# Shaping a minibinder for a Caulobacter hemerythrin domain-containing protein

The surface this binder covers is mostly helical, with nonpolar side chains bordered by polar and charged ones. It belongs to a hemerythrin domain-containing protein from Caulobacter sp. S6, and the 76-residue minibinder lays two helices against it.

Target sequence: MFTAKKVCLALAAVVATAAGGMARAEAGPHEIPQSIAVEHAETLERLSALAKHKGPVGIEARKAVDLFRRHIAREEEYILPPLTLLPVLADGKVTPDMAWAVKMTDRVKADRELIFEEHTRVTDAMNALRVAGLKAHDKQAVEFAEAAATDSLNDIELMEPTVVMIGDYLHAKLPAQ

Starting binder: MSEEEEDKQIEEAREYAGYLGKFVGNIMKEIDDDDDDDDDSDPKKILEQILFALIVFYYKLLSLLFRRLFRRKKRK

The two are predicted to dock like this:
């Protein structure tokens, strides 16, 4: 029978064994995970293409472009860069030059309500695009909008708690300055 | 998105999942080794946050694997 602590250790071990061995982009205050950068750029490109269309799909896509562009700019500025420390933190290394990540994660915690509202607005805009796509019988617009709304929810449920956890860990390890 | 680009994104996600798991494991070992006499600190709060993060991350990983396994022919 497992205690709660033993269950958590078992889950962490399962996740750790799923790791691949590829080298990754460097850590830093101006770096973000490449897969997320590609996803942001591709989503923005597809939204921008839809935004050029006439009719309800184009109308809703134009609204979504503005919301999404602003939101990903925030993510790339101070939400995503702390994630680049995960390879180094996985090795158990904490150094004083990681203080930039403490500043960013403190900002994420301070802006938590704003960030949640931005995700909500993006999700709502993608659902409005989905509805417009359904009415126009635009299967590709519907499929895209559904995926984008799901990605916004996954950011809230996975990415941002991870960023906060990194910040809490660094606070515990680095001197208060 | 091409199949090659999608495979690279899935592989990076797997790598970061692994890094996260190892990081969480390191934290949990440190909490277990840090034997404070008083439970007035917030070790339970930290453990609950780790547990929530692992559960949410596990759902994300399963979602990615199911998406790959029951692959929809998106834009092929």
């Amino acid at each position: 029978m497992f205690t709660a602590k033993k269950v958590c250790l078992a889950l962490a071990a399962v996740v750790a064994t799923a790791a691949g061995g590829m080298a990754r982009a460097e850590a830093g205050p101006h770096e973000i995970p490449q897969s997320i950068a590609v996803e942001h750029a591709e989503t923005l490109e597809r939204l921008s293409a839809l935004a050029k269309h006439k009719g309800p799909v184009g109308i809703e896509a134009r609204k979504a472009v503005d919301l999404f562009r602003r939101h990903i700019a925030r993510e790339e500025e101070y939400i995503l860069p702390p994630l680049t420390l995960l390879p180094v933190l996985a090795d158990g290394k904490v150094t004083p030059d990681m203080a930039w990540a403490v500043k960013m994660t403190d900002r994420v915690k301070a802006d938590r309500e704003l960030i949640f509202e931005e995700h909500t607005r993006v999700t709502d805009a993608m659902n409005a695009l989905r509805v417009a796509g359904l009415k126009a019988h635009d299967k590709q617009a519907v499929e895209f909008a559904e995926a984008a709304a799901t990605d916004s929810l996954n950011d809230i449920e996975l990415m941002e708690p991870t960023v906060v956890m990194i910040g809490d860990y660094l606070h515990a390890k680095l001197p208060a300055q | 998105m091409s199949e090659e680009e999608e495979d690279k994104q899935i592989e990076e996600a797997r790598e970061y999942a692994g890094y996260l798991g190892k990081f969480v494991g390191n934290i949990m070992k440190e909490i277990d080794d840090d034997d404070d006499d008083d439970d007035d600190s917030d070790p339970k709060k930290i453990l609950e946050q780790i547990l929530f993060a692992l559960i949410v991350f596990y759902y994300k990983l399963l979602s990615l694997l199911f998406r790959r396994l029951f692959r929809r022919k998106k834009r092929k």

All structures and outcomes here are computed rather than measured, so read every effect on binding as a prediction. Each trial mutates the baseline, the best design so far, and only improvements carry forward.

## 1. Positions 22 and 54

What follows from changing binder lysine 22 to tryptophan and leucine 54 to isoleucine?

Predicted affinity falls sharply. Lys22, in the first helix, rests on target Ala90 and forms a salt bridge with Asp91, while Leu54, in the second, only grazes the target. Losing the charge pair may matter, but the variant cannot be placed reliably, so its contacts are unknown.

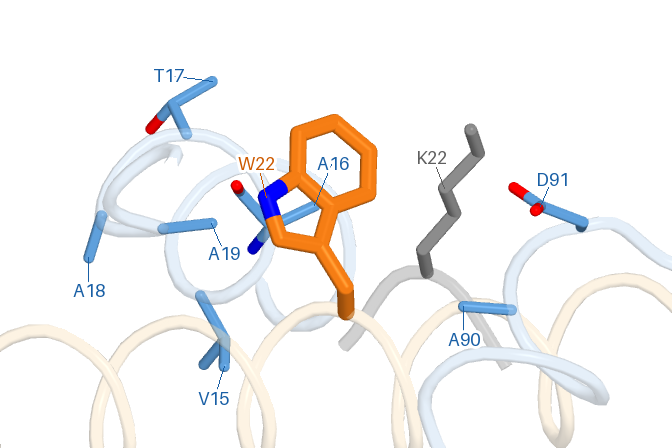
Lysine 22 to tryptophan, overlaid on the baseline pose near target Ala90 and Asp91, with the old side chain gray, the new one orange and target residues blue. Only one of the repeated predictions is pictured each time, with dashes for its possible hydrogen bonds; the text follows the consensus of the predictions, so the two can differ.

## 2. Positions 12 and 57

How does the binder respond to changing glutamate 12 to glutamine and phenylalanine 57 to tyrosine?

It comes out behind in the prediction. Glu12 hydrogen-bonds to the backbone of target Gln34 and Ser35 and to the Ser35 side chain; of these bonds, glutamine keeps only the one to the Ser35 backbone. Phe57 lies against target Val15, which tyrosine hardly reaches. Either loss could be responsible.

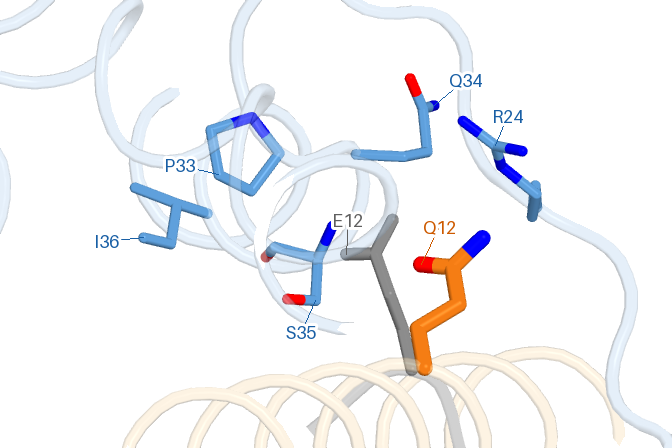
Glutamate 12 to glutamine, beside target Pro33, Gln34 and Ser35.

## 3. Position 13

What does mutating alanine 13 to methionine in the binder's first helix do?

Predicted affinity rises, and Met13 joins the baseline. Alanine has no lasting target contact, whereas methionine reaches target Met159. The longer, flexible side chain probably buries nonpolar surface beyond the reach of a methyl group.

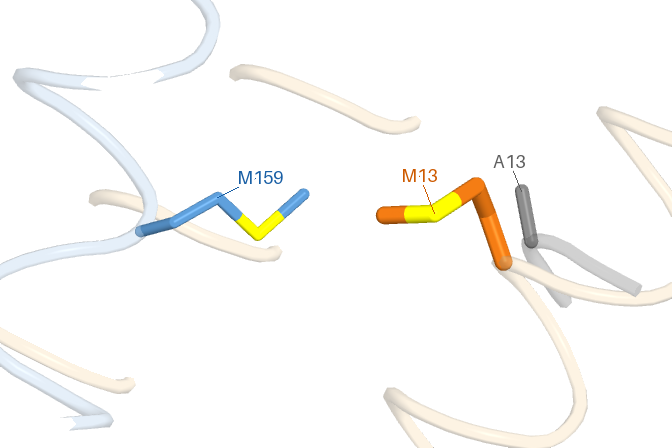
Alanine 13 to methionine, with target Met159.

## 4. Positions 30 and 53

What is the effect of changing binder glutamate 30 to glutamine and alanine 53 to glutamate?

The pair is predicted to destabilize the complex greatly. Gln30 hydrogen-bonds to target Tyr169 and Lys173 but lacks glutamate's salt bridge to that lysine. Ala53 sits against target Met165, while Glu53 finds no steady partner, and the binder shifts. Removing a paired charge and adding one near nonpolar surface are both plausible costs.

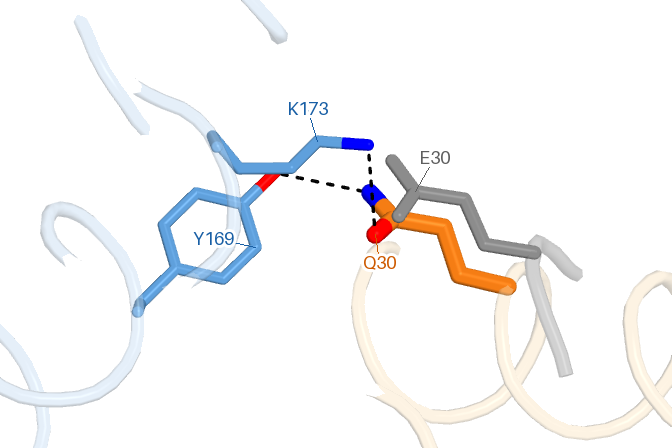
Glutamate 30 to glutamine, near target Tyr169 and Lys173.

## 5. Positions 19 and 53

How does the binder fare on mutating tyrosine 19 to lysine and alanine 53 to glycine?

Predicted affinity decreases. Tyr19 covers target Leu86, Pro87 and Ala90, but lysine misses Leu86. Gly53 gives up target Met165, and the pose moves. Thinner packing or glycine's tendency to loosen helices could explain the result.

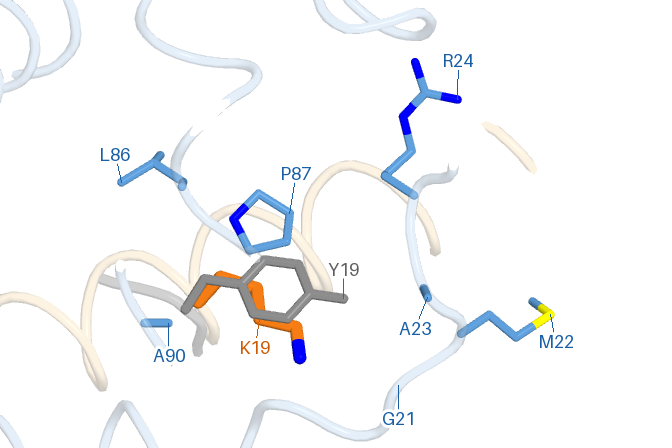
Tyrosine 19 to lysine, by target Leu86, Pro87 and Ala90.

## 6. Positions 23 and 28

What comes of changing binder phenylalanine 23 to leucine and methionine 28 to phenylalanine?

The combination is computed to be unfavorable. Leu23 retains target Leu89 and Tyr169 but loses the ring's contacts with Met165 and Ile166. Position 28 meets target Lys5, Cys8 and Leu9 either way. This points toward position 23, though neither mutation is tested alone.

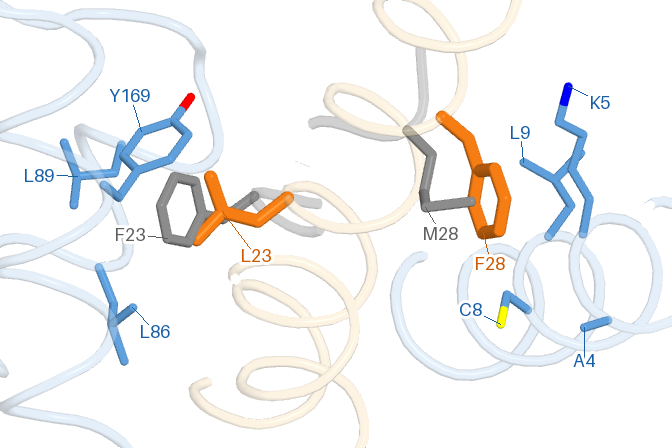
Phenylalanine 23 to leucine and methionine 28 to phenylalanine, with target Cys8, Leu9, Leu89 and Tyr169.

## 7. Positions 13 and 20

Where does mutating methionine 13 to proline and leucine 20 to alanine leave the binder?

It comes out behind in the prediction. Proline loses target Met159, and alanine keeps only a faint touch on target Leu86, where leucine also brushes Thr162 and Met165. The pose shifts, perhaps because proline, lacking a backbone amide hydrogen, distorts the helix.

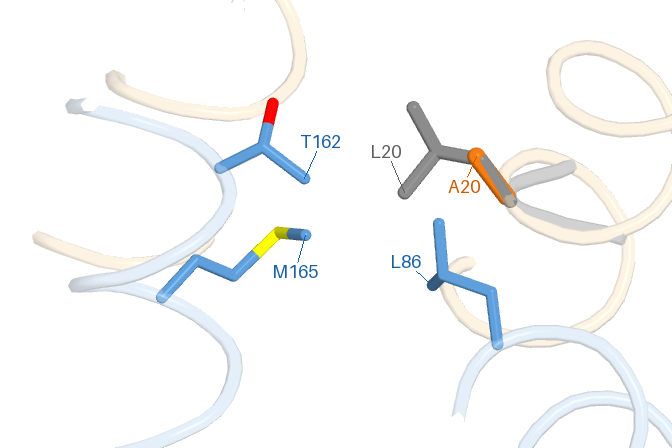
Leucine 20 to alanine, facing target Leu86, Thr162 and Met165.

## 8. Position 17

What happens on changing binder alanine 17 to aspartate?

Predicted affinity falls steeply. Ala17 lightly touches target Val15; aspartate holds no steady contact, and the binder shifts, separating its Val24 from target Ala12. A carboxylate likely suits this nonpolar neighborhood poorly, and aspartate is also a weak helix former.

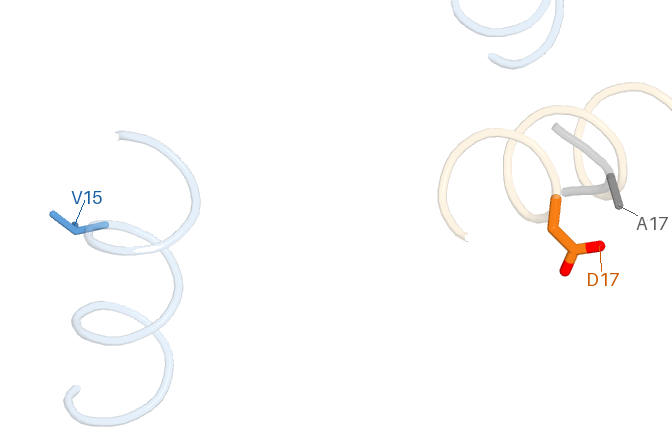
Alanine 17 to aspartate, with target Val15.

## 9. Position 18

How does mutating binder glycine 18 to valine affect the complex?

The mutation is predicted to destabilize it. Glycine skims target Val15, Ala16 and Ala19, while valine presses against Ala18, Ala19 and Met22. These added contacts do not explain the result, though a branched side chain may fit awkwardly so close to the target.

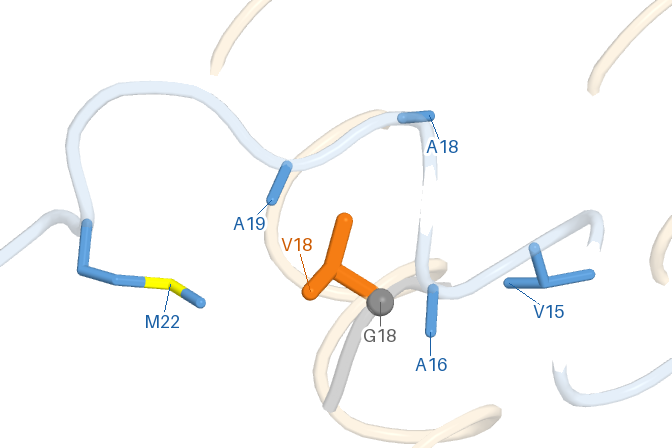
Glycine 18 to valine, among target Ala18, Ala19 and Met22.

## 10. Positions 18 and 19

What about changing binder glycine 18 to phenylalanine and tyrosine 19 to isoleucine?

This is computed to be strongly unfavorable. No dependable pose emerges, so explanations are tentative. A ring may crowd the spot where glycine approaches target Val15 and Ala16, and isoleucine may not span target Leu86, Pro87 and Ala90 as tyrosine does.

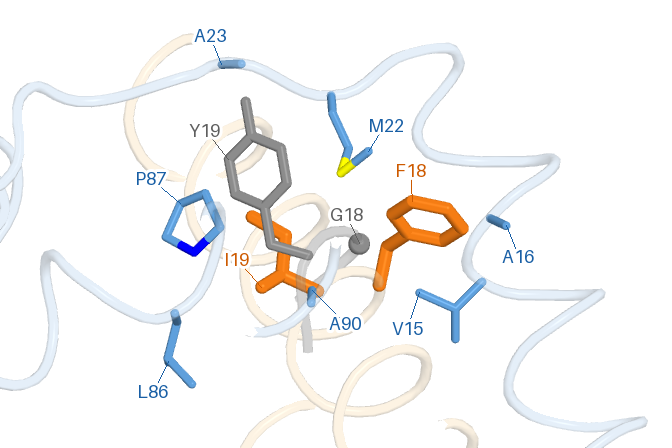
Tyrosine 19 to isoleucine and glycine 18 to phenylalanine, with target Val15, Met22, Leu86 and Pro87.

## 11. Position 20

What results from mutating binder leucine 20 to arginine?

Predicted affinity decreases. Leucine sits loosely by target Leu86, Thr162 and Met165; arginine lies against Thr162, with the binder in a different pose. This largely nonpolar patch probably accommodates a long, charged side chain poorly.

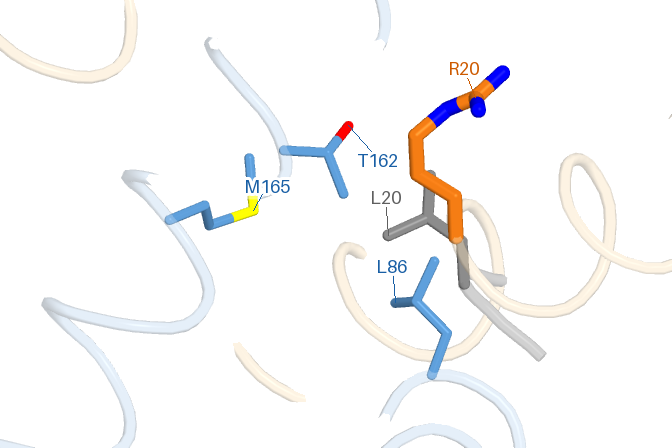
Leucine 20 to arginine, near target Leu86, Thr162 and Met165.

## 12. Positions 9 and 20

How does the binder fare on changing glutamine 9 to leucine and leucine 20 to valine?

It comes out far ahead in the prediction, and both mutations join Met13 in the baseline. Leu9 gives up glutamine's hydrogen bond to target Glu39, stays against Ser35, bonds to it through the binder backbone and adds contact with Val38. Val20 settles onto target Leu86 and Thr162, which leucine only brushes.

As the pose shifts, binder Met13 gains target Ser35, Ile36 and Leu153. Compact valine may let the helix seat better while leucine adds nonpolar contact, but their contributions cannot be separated.

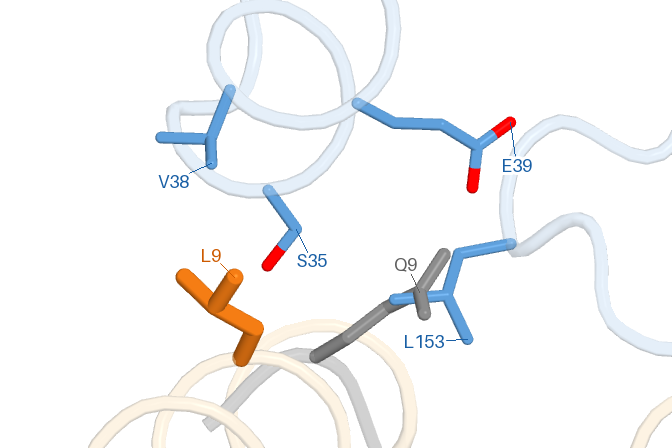
Glutamine 9 to leucine, beside target Ser35, Val38 and Glu39.

## 13. Position 27

What does mutating binder isoleucine 27 to valine do?

Predicted affinity is essentially unchanged, and the baseline keeps isoleucine. Both side chains contact target Met165 and Tyr169, suggesting that isoleucine's extra carbon adds little.

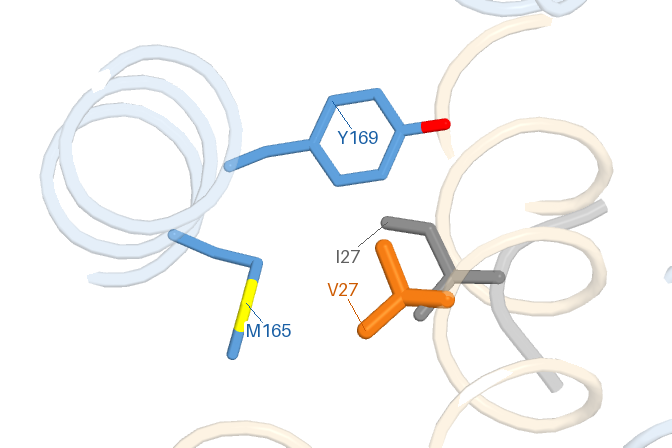
Isoleucine 27 to valine, with target Met165 and Tyr169.

## 14. Position 16

What follows from changing binder tyrosine 16 to phenylalanine?

Predicted affinity decreases greatly. Tyrosine rests on target Pro33 and Leu86; without the hydroxyl, the ring meets Leu83, Leu86 and Met159. Binder Leu9 and Glu12 lose hydrogen bonds to target Ser35, and Met13 loses contact with it. The hydroxyl may favor a ring position that keeps this end of the helix aligned.

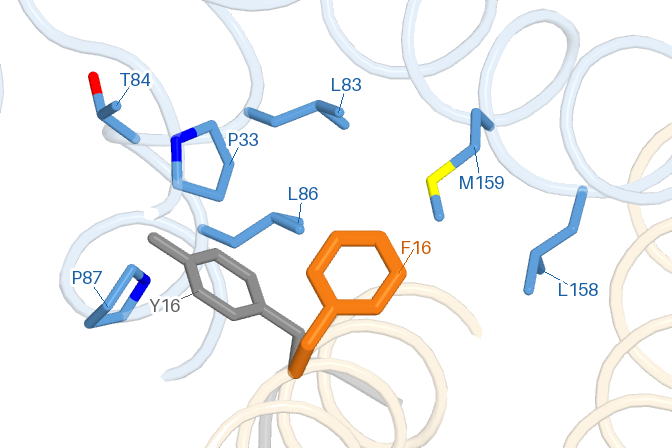
Tyrosine 16 to phenylalanine, among target Pro33, Leu83, Leu86 and Met159.

## 15. Position 57

What is the effect of mutating binder phenylalanine 57 to tyrosine by itself?

It is computed to be highly unfavorable. In this baseline, Phe57 contacts target Leu153, Asp155 and Leu158; tyrosine keeps only Leu158. Binder Leu9 and Glu12 again lose hydrogen bonds to target Ser35. The added hydroxyl is probably hard to accommodate, consistent with trial 2.

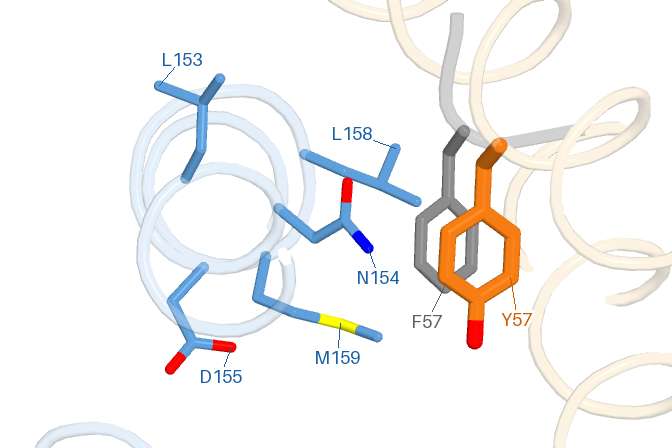
Phenylalanine 57 to tyrosine, by target Leu153, Asp155 and Leu158.

## What this target wants from a binder

The best design comes from trial 12 and is far ahead of the start in the prediction. It carries glutamine 9 to leucine, alanine 13 to methionine and leucine 20 to valine.

Final binder: MSEEEEDKLIEEMREYAGYVGKFVGNIMKEIDDDDDDDDDSDPKKILEQILFALIVFYYKLLSLLFRRLFRRKKRK

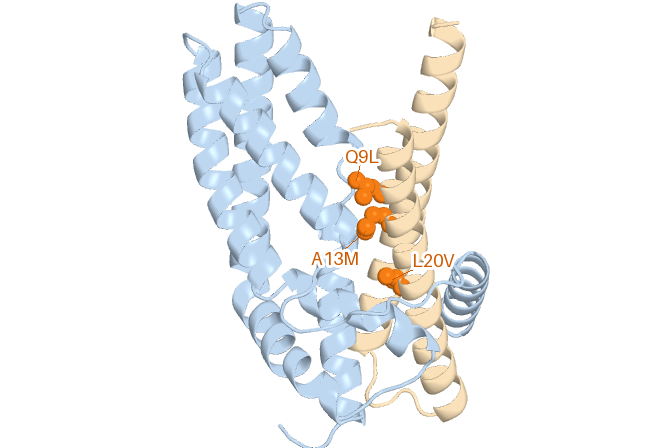
The final complex, with the target pale blue, the binder pale orange and side chains that differ from the start as orange spheres.

The predictions favor a nonpolar face on the binder's first helix, with long Met13 near target Ile36 and, as a pair, Leu9 on target Val38 and compact Val20 on target Leu86 and Thr162. They favor keeping aromatic Tyr19 and Phe23, while position 27 accepts isoleucine or valine. Ring identity matters: tyrosine is preferred at 16, but phenylalanine at 57 on the second helix.

Around this core, the favored design keeps binder Glu12 hydrogen-bonded to target Gln34 and Ser35, Lys22 paired with target Asp91, and Glu30 paired with target Lys173, although these positions change only in double mutants.

The predictions disfavor aspartate at binder position 17, arginine at 20 and added bulk at 18. With less certainty, they also argue against proline at 13 and against glycine or glutamate in place of Ala53.